# Substitutions in a minibinder against TreE

The target was TreE, from Bacteroidota.

Target sequence: MKLITLISKITDSVGLDQFYVEQKLDVESEALIIYMKESLDLDSEVYVFPIEETEDDLVFEKDGVKYVQFFPIEYVLDLIESDLDLKTGAYTDKEIAERLLEYRLNDA

Starting binder: MSRREARVARLLEAAAFLERAGYYELVRAFLEAHDRYEYYRRKGHLHPLSFEEFREYFRLAYLVAKTARELLQ

In silico complex, binder last:
């Protein structure tokens, strides 16, 4: 799936639990981390891995595929609530994804 | 209580337990990172965390939860 699709699924209060079930994610994991296949790009495929599997690596390799760390799901939700003012509906899922990618690429 | 609030409450309880068990440096590091993260949540765009700062918080939270779980076995 793409980042925009993931954001749409995790920001829906009913959809978050459904997303965990669909992706077979361990809800007891201390951090479920979003990784981007090969590069940090809006068009990259995104995957979620538990921190217990990746050990918080910035670049995680599995089955010959390279994944670059984006953000934990919880941090994305906190960013959307605090920085992007999701409560007002000011931003589309695409605009949220673009803002998040900007934070990840330009964070100093 | 939200899922996030429940997780934070469990982490703070684990940290308190670890402090009583003598894990002073880990608890101090976690509480400092937690305070910075909570301040960021309130102030967001006025006081954003760097990429390394948010990673440090999530890693320390993981270590606190893991260590507490292992000791309670």
């Amino acid at each position: 799936m793409k980042l925009i699709t993931l954001i749409s699924k995790i920001t829906d209060s009913v959809g978050l639990d459904q997303f965990y079930v669909e992706q077979k994610l361990d809800v007891e994991s201390e951090a479920l981390i979003i990784y981007m296949k090969e590069s940090l790009d809006l068009d990259s495929e995104v995957y979620v891995f538990p921190i217990e599997e990746t050990e918080d690596d910035l670049v995680f390799e599995k089955d010959g595929v390279k994944y670059v760390q984006f953000f934990p799901i919880e941090y994305v939700l906190d960013l959307i609530e605090s920085d992007l003012d999701l409560k007002t509906g000011a931003y589309t899922d695409k605009e949220i994804a673009e803002r998040l990618l900007e934070y990840r690429l330009n964070d100093a | 209580m939200s899922r996030r609030e429940a997780r934070v409450a469990r982490l703070l309880e684990a940290a308190a337990f670890l402090e009583r068990a003598g894990y002073y440096e880990l608890v101090r590091a976690f509480l400092e990172a937690h305070d910075r993260y909570e301040y960021y949540r309130r102030k967001g765009h006025l006081h954003p965390l760097s990429f390394e700062e948010f990673r440090e918080y999530f890693r320390l939270a993981y270590l606190v939860a893991k260590t507490a779980r292992e000791l309670l076995q």

Every structure here was computed, and every judgment of binding was inferred from those structures rather than measured.

## R7→Q

The first mutant changed R7, in the binder's first helix, which formed a salt bridge with target E74. After R7→Q, the binder was predicted to bind about as before, so the starting design remained the baseline. Glutamine hydrogen-bonded to the backbone of target S29 and E30, perhaps making up for the lost charge pair.

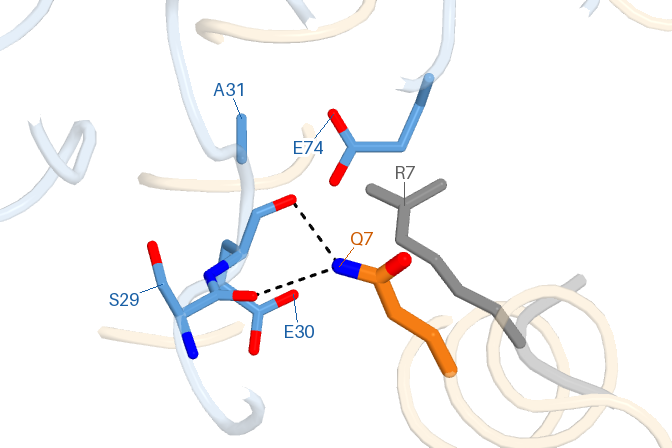
R7→Q near target S29, E30 and E74, with the old side chain gray, the new one orange and target residues blue. Each close-up shows one of several predicted models, with close polar atoms joined by dashes; some don't hold up in repeat predictions, and the text doesn't count them.

## R55→L

In helix 3, binder R55 held target D56 by a salt bridge and a backbone hydrogen bond, and lay against target L58. Against the baseline, R55→L was predicted to be far worse. No reliable pose emerged, plausibly because leucine offers neither the charge nor the hydrogen bonds of arginine.

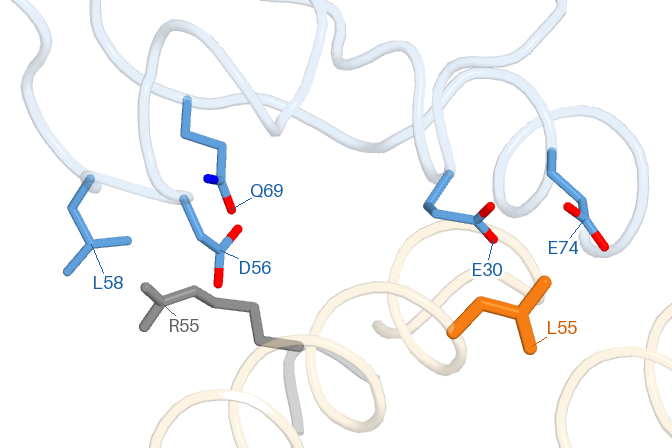
R55→L laid onto the earlier design's pose, near target D56, L58 and Q69.

## R55→Y + Y62→R

This mutant replaced the same arginine along with binder Y62, which rested on target E30, I51 and E52. For predicted binding, the pair was detrimental. The binder could not be placed with confidence, and neither substitution could be blamed alone.

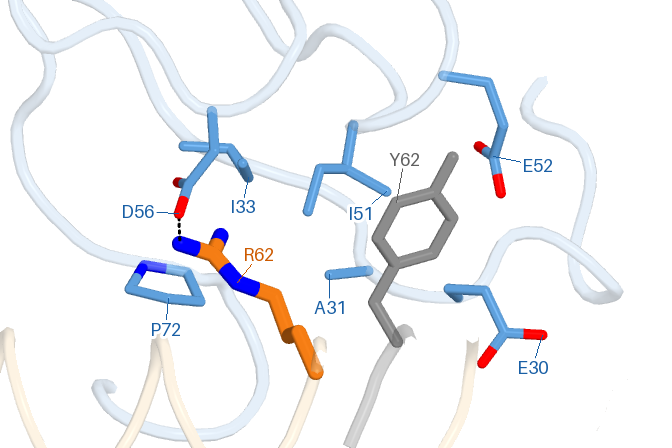
Y62→R near target E30, I51 and E52.

## R59→F

Binder R59, also in helix 3, lay against target D56 and formed a salt bridge with it. Compared with the baseline, R59→F showed a large gain in predicted affinity and was carried forward. Phenylalanine still touched D56, while binder R4 and L49 gained contacts with target E74 and Y75, respectively. With binder R55 already pairing with that aspartate, a broad ring may have served better than a second charge.

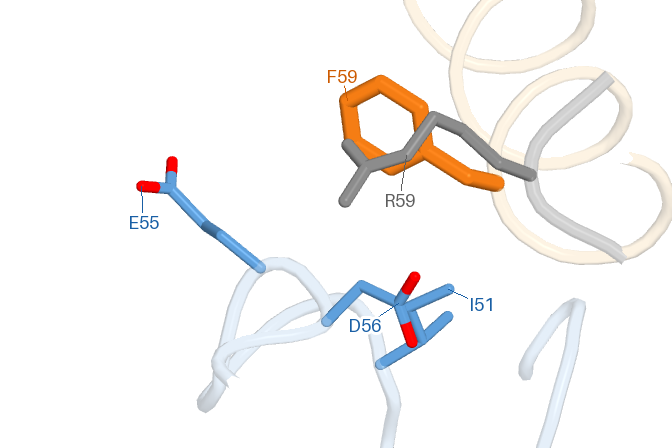
R59→F near target I51, E55 and D56.

## R4→H

In the new baseline, R4 of binder helix 1 formed salt bridges with target E74 and D78. After R4→H, the binder was expected to bind more loosely. Histidine made only a hydrogen bond to E74; shorter and mostly uncharged, it probably could not serve both acids.

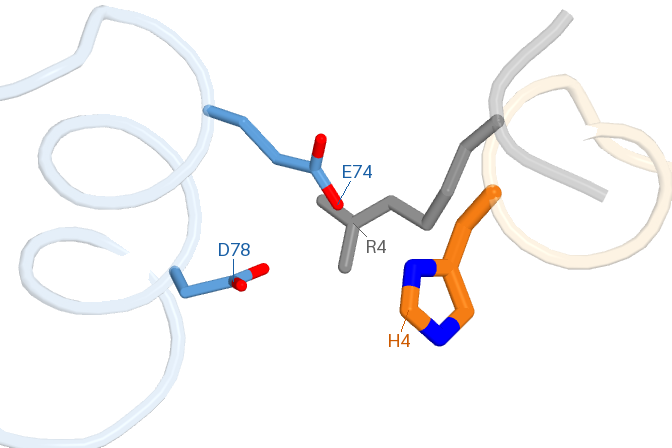
R4→H near target E74 and D78.

## R7→L

Binder R7 now formed salt bridges with target E30 and E74. The prediction for R7→L was worse than for the baseline. Leucine only grazed target V27 through E30, and binder R4 lost its salt bridges too. Since glutamine had been tolerated in the starting design, polarity may have mattered more here than charge.

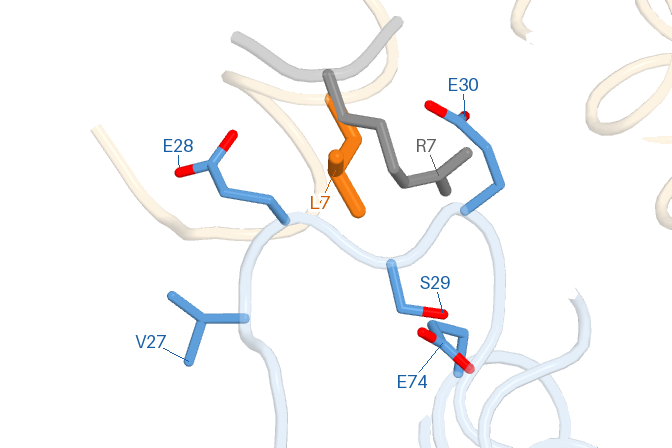
R7→L near target V27, E28, S29, E30 and E74.

## Y40→W

Y40, in binder helix 2, leaned on target Y75. For modelled binding, Y40→W was severely detrimental. No dependable pose was found, so crowding by the larger ring remained only a possible explanation.

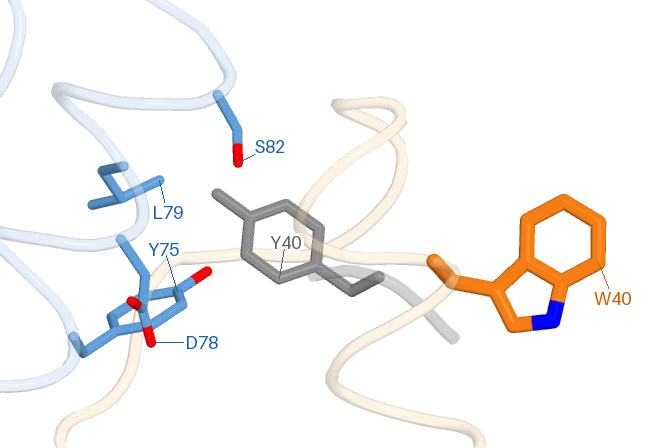
Y40→W laid onto the earlier design's pose, near target Y75, D78 and L79.

## R55→H

Binder R55 still gripped target D56 and now also hydrogen-bonded to target Q69. Relative to the baseline, R55→H showed a large loss of predicted affinity. Histidine hydrogen-bonded to D56 and touched target L58, but made no salt bridge. Together with the earlier replacements, this suggested a need for arginine's reach and positive charge.

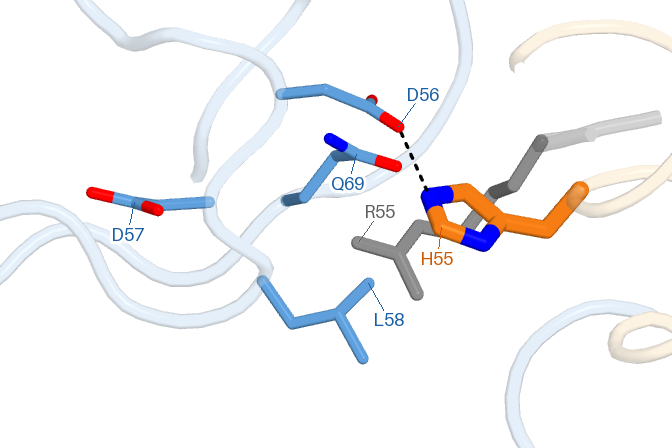
R55→H near target D56, L58 and Q69.

## F59→V

The ring of binder F59 rested against target D56. After F59→V, the binder was predicted to bind far more loosely, and its placement became uncertain. Hydrophobicity alone apparently did not suffice: a small, branched side chain may not reach the surface that phenylalanine covered.

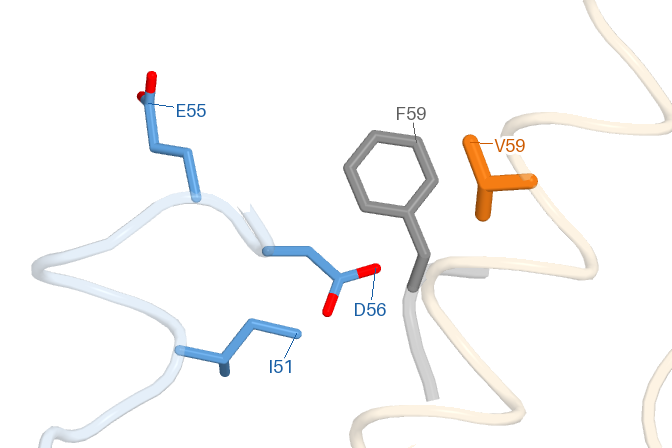
F59→V laid onto the earlier design's pose, near target I51, E55 and D56.

## A65→H

Farther along helix 3, binder A65 touched target E30. Against the baseline, A65→H was computed to be worse. Histidine kept that contact and added a hydrogen bond to E30, so the contacts did not explain the loss.

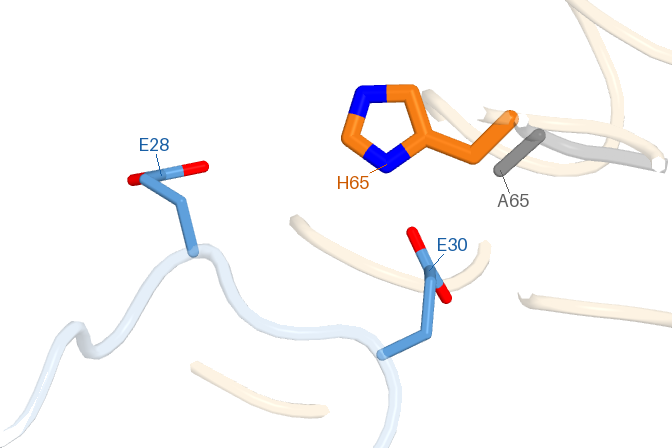
A65→H near target E28 and E30.

## Y37→S + Y62→L

Binder Y37, in helix 2, lay against target Y75 and D78 and hydrogen-bonded to the latter, while binder Y62 covered target I51 and E52. For predicted binding, replacing both was strongly detrimental. Serine made no lasting contact, leucine met target E30 and A31, and the binder shifted. One or both tyrosines probably helped hold the pose, but this mutant could not separate their roles.

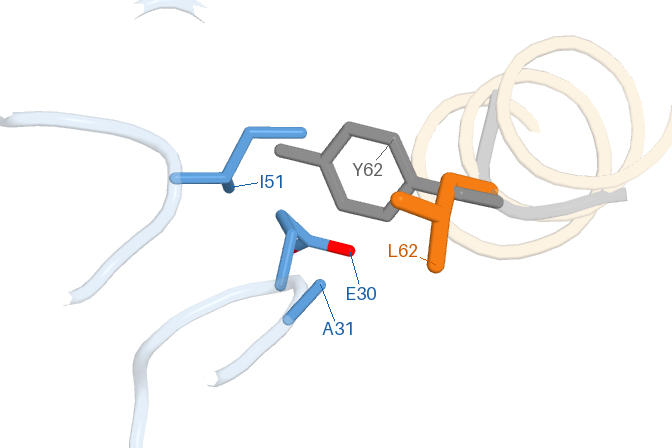
Y62→L near target E30, A31 and I51, with the old binder laid onto the new pose.

## F54→I

F54, in binder helix 3, sat on a hydrophobic patch of target F71, P72 and Y75. Compared with the baseline, F54→I showed essentially no change in predicted affinity and was not kept. Isoleucine touched the same residues, suggesting that an aromatic ring was dispensable here.

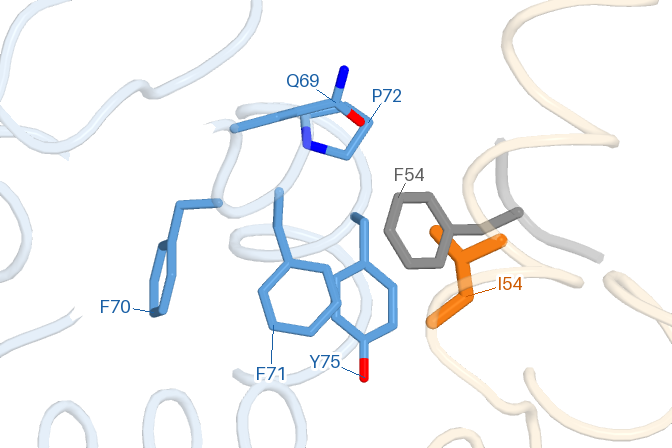
F54→I near target F71, P72 and Y75.

## R41→Y + F54→V

This mutant changed binder F54 again, along with R41 in helix 2, which formed a salt bridge with target D78. After R41→Y + F54→V, the binder was predicted to bind more tightly and became the baseline.

Tyrosine lay against target D78 and S82, while valine touched only target Y75. Binder G44 also gained a backbone-to-backbone hydrogen bond with target L84, and binder L46 met target Y75. The pair may have let the loop between helices 2 and 3 settle onto the target, though neither substitution was tested alone.

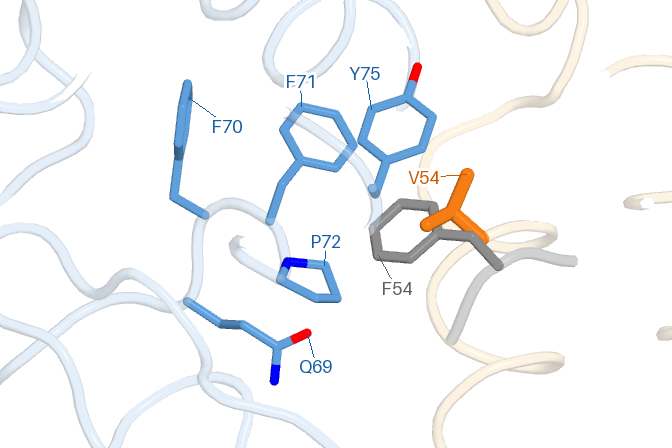
F54→V near target F71, P72 and Y75.

## P48→R

Binder P48, in that loop, had no persistent contact with the target. Against the baseline, P48→R was predicted to be better and was carried forward. Arginine found no steady partner either, so the contacts left the gain unexplained. Altered loop flexibility or long-range attraction to the acidic target might have contributed.

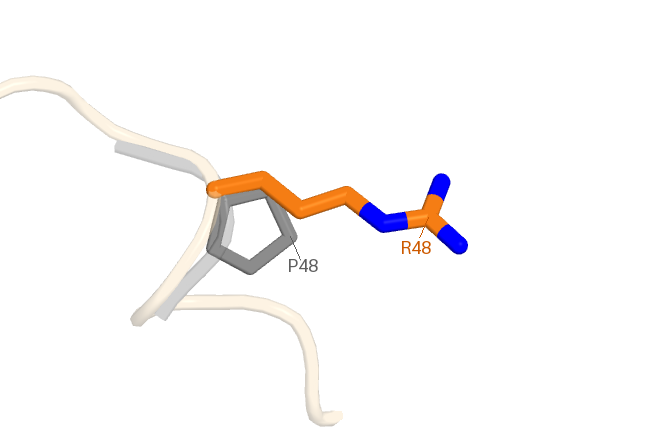
P48→R, with no target residue close enough to be drawn.

## K43→A

Binder K43, in helix 2, only brushed target L84. For predicted binding, K43→A was neutral, and the baseline stood. Alanine made similarly faint contact, suggesting that this side chain contributed little.

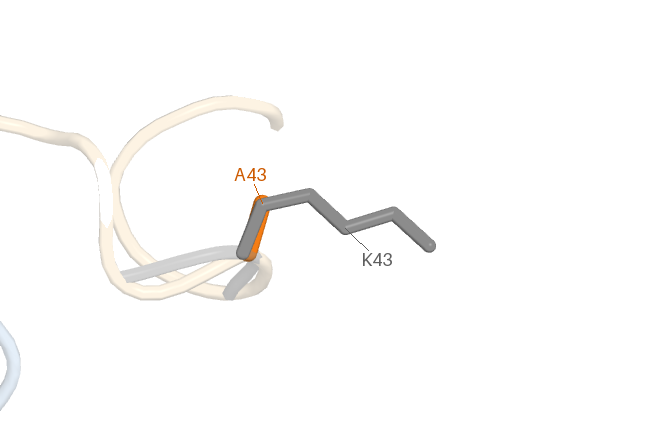
K43→A, with no target residue near enough to show.

## R3→E

R3, in binder helix 1, formed a salt bridge with target D17. Compared with the baseline, R3→E showed about the same computed affinity and was not kept. Glutamate had no regular target partner, so that salt bridge appeared expendable.

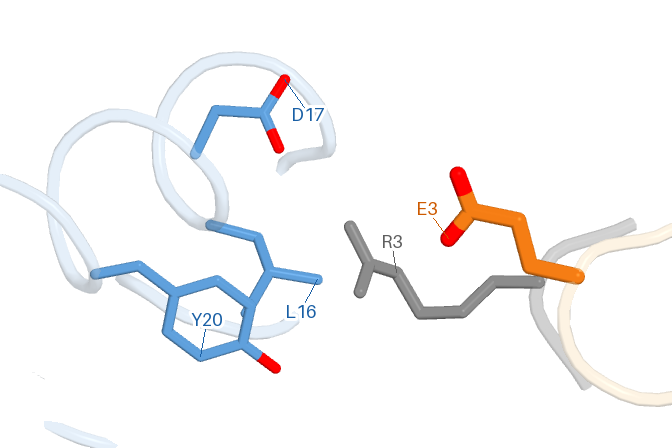
R3→E near target L16, D17 and Y20.

## G44→D

In the binder's loop, G44 shared a backbone hydrogen bond with target L84. After G44→D, the binder was expected to bind much as before, and glycine stayed. Aspartate touched target S82 and L84 and formed a salt bridge with target K87. Binder H47, however, lost contacts with target D83, which may have cancelled the benefit.

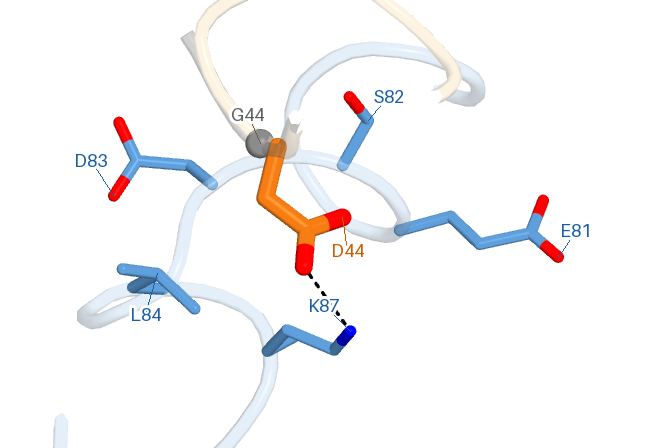
G44→D near target S82, D83, L84 and K87.

## R41→Y + P48→R + F54→V + R59→F

The best design overall carried these four substitutions, and its predicted binding was far better than that of the start, with a confidently modelled interface.

Final binder: MSRREARVARLLEAAAFLERAGYYELVRAFLEAHDRYEYYYRKGHLHRLSFEEVREYFFLAYLVAKTARELLQ

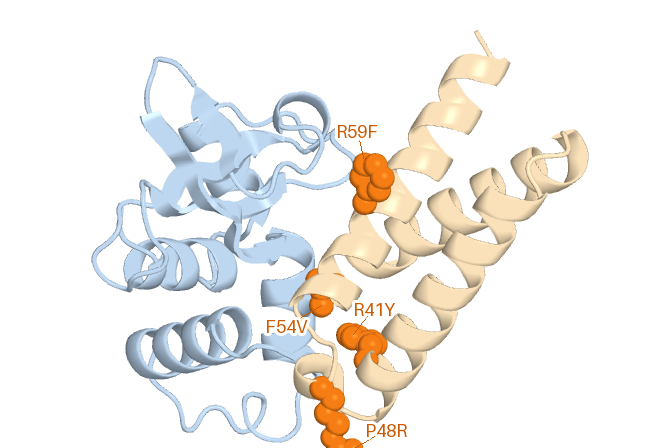
The final complex, with the target pale blue, the binder pale orange and side chains that differ from the start as orange spheres.

## What TreE wanted from a binder

In binder helix 3, the predictions favored arginine at 55 and phenylalanine at 59, both against target D56. Binder F51 and F58 covered the hydrophobic surface around target F71 and P72, and binder Y62 lay over target I51. Position 54 tolerated smaller hydrophobic side chains, and 65 did better with alanine than histidine.

Facing the target's acidic helix around D78, they favored arginine at binder position 4, and the best design had tyrosines at 37, 40 and 41, the last tested only with V54. The binder's loop added contacts through G44, L46 and H47, and arginine was preferred at 48 despite having no steady partner.

The predictions argued against replacing binder R55, and against histidine at 4, leucine at 7, tryptophan at 40, valine at 59, or removing Y37 and Y62 together.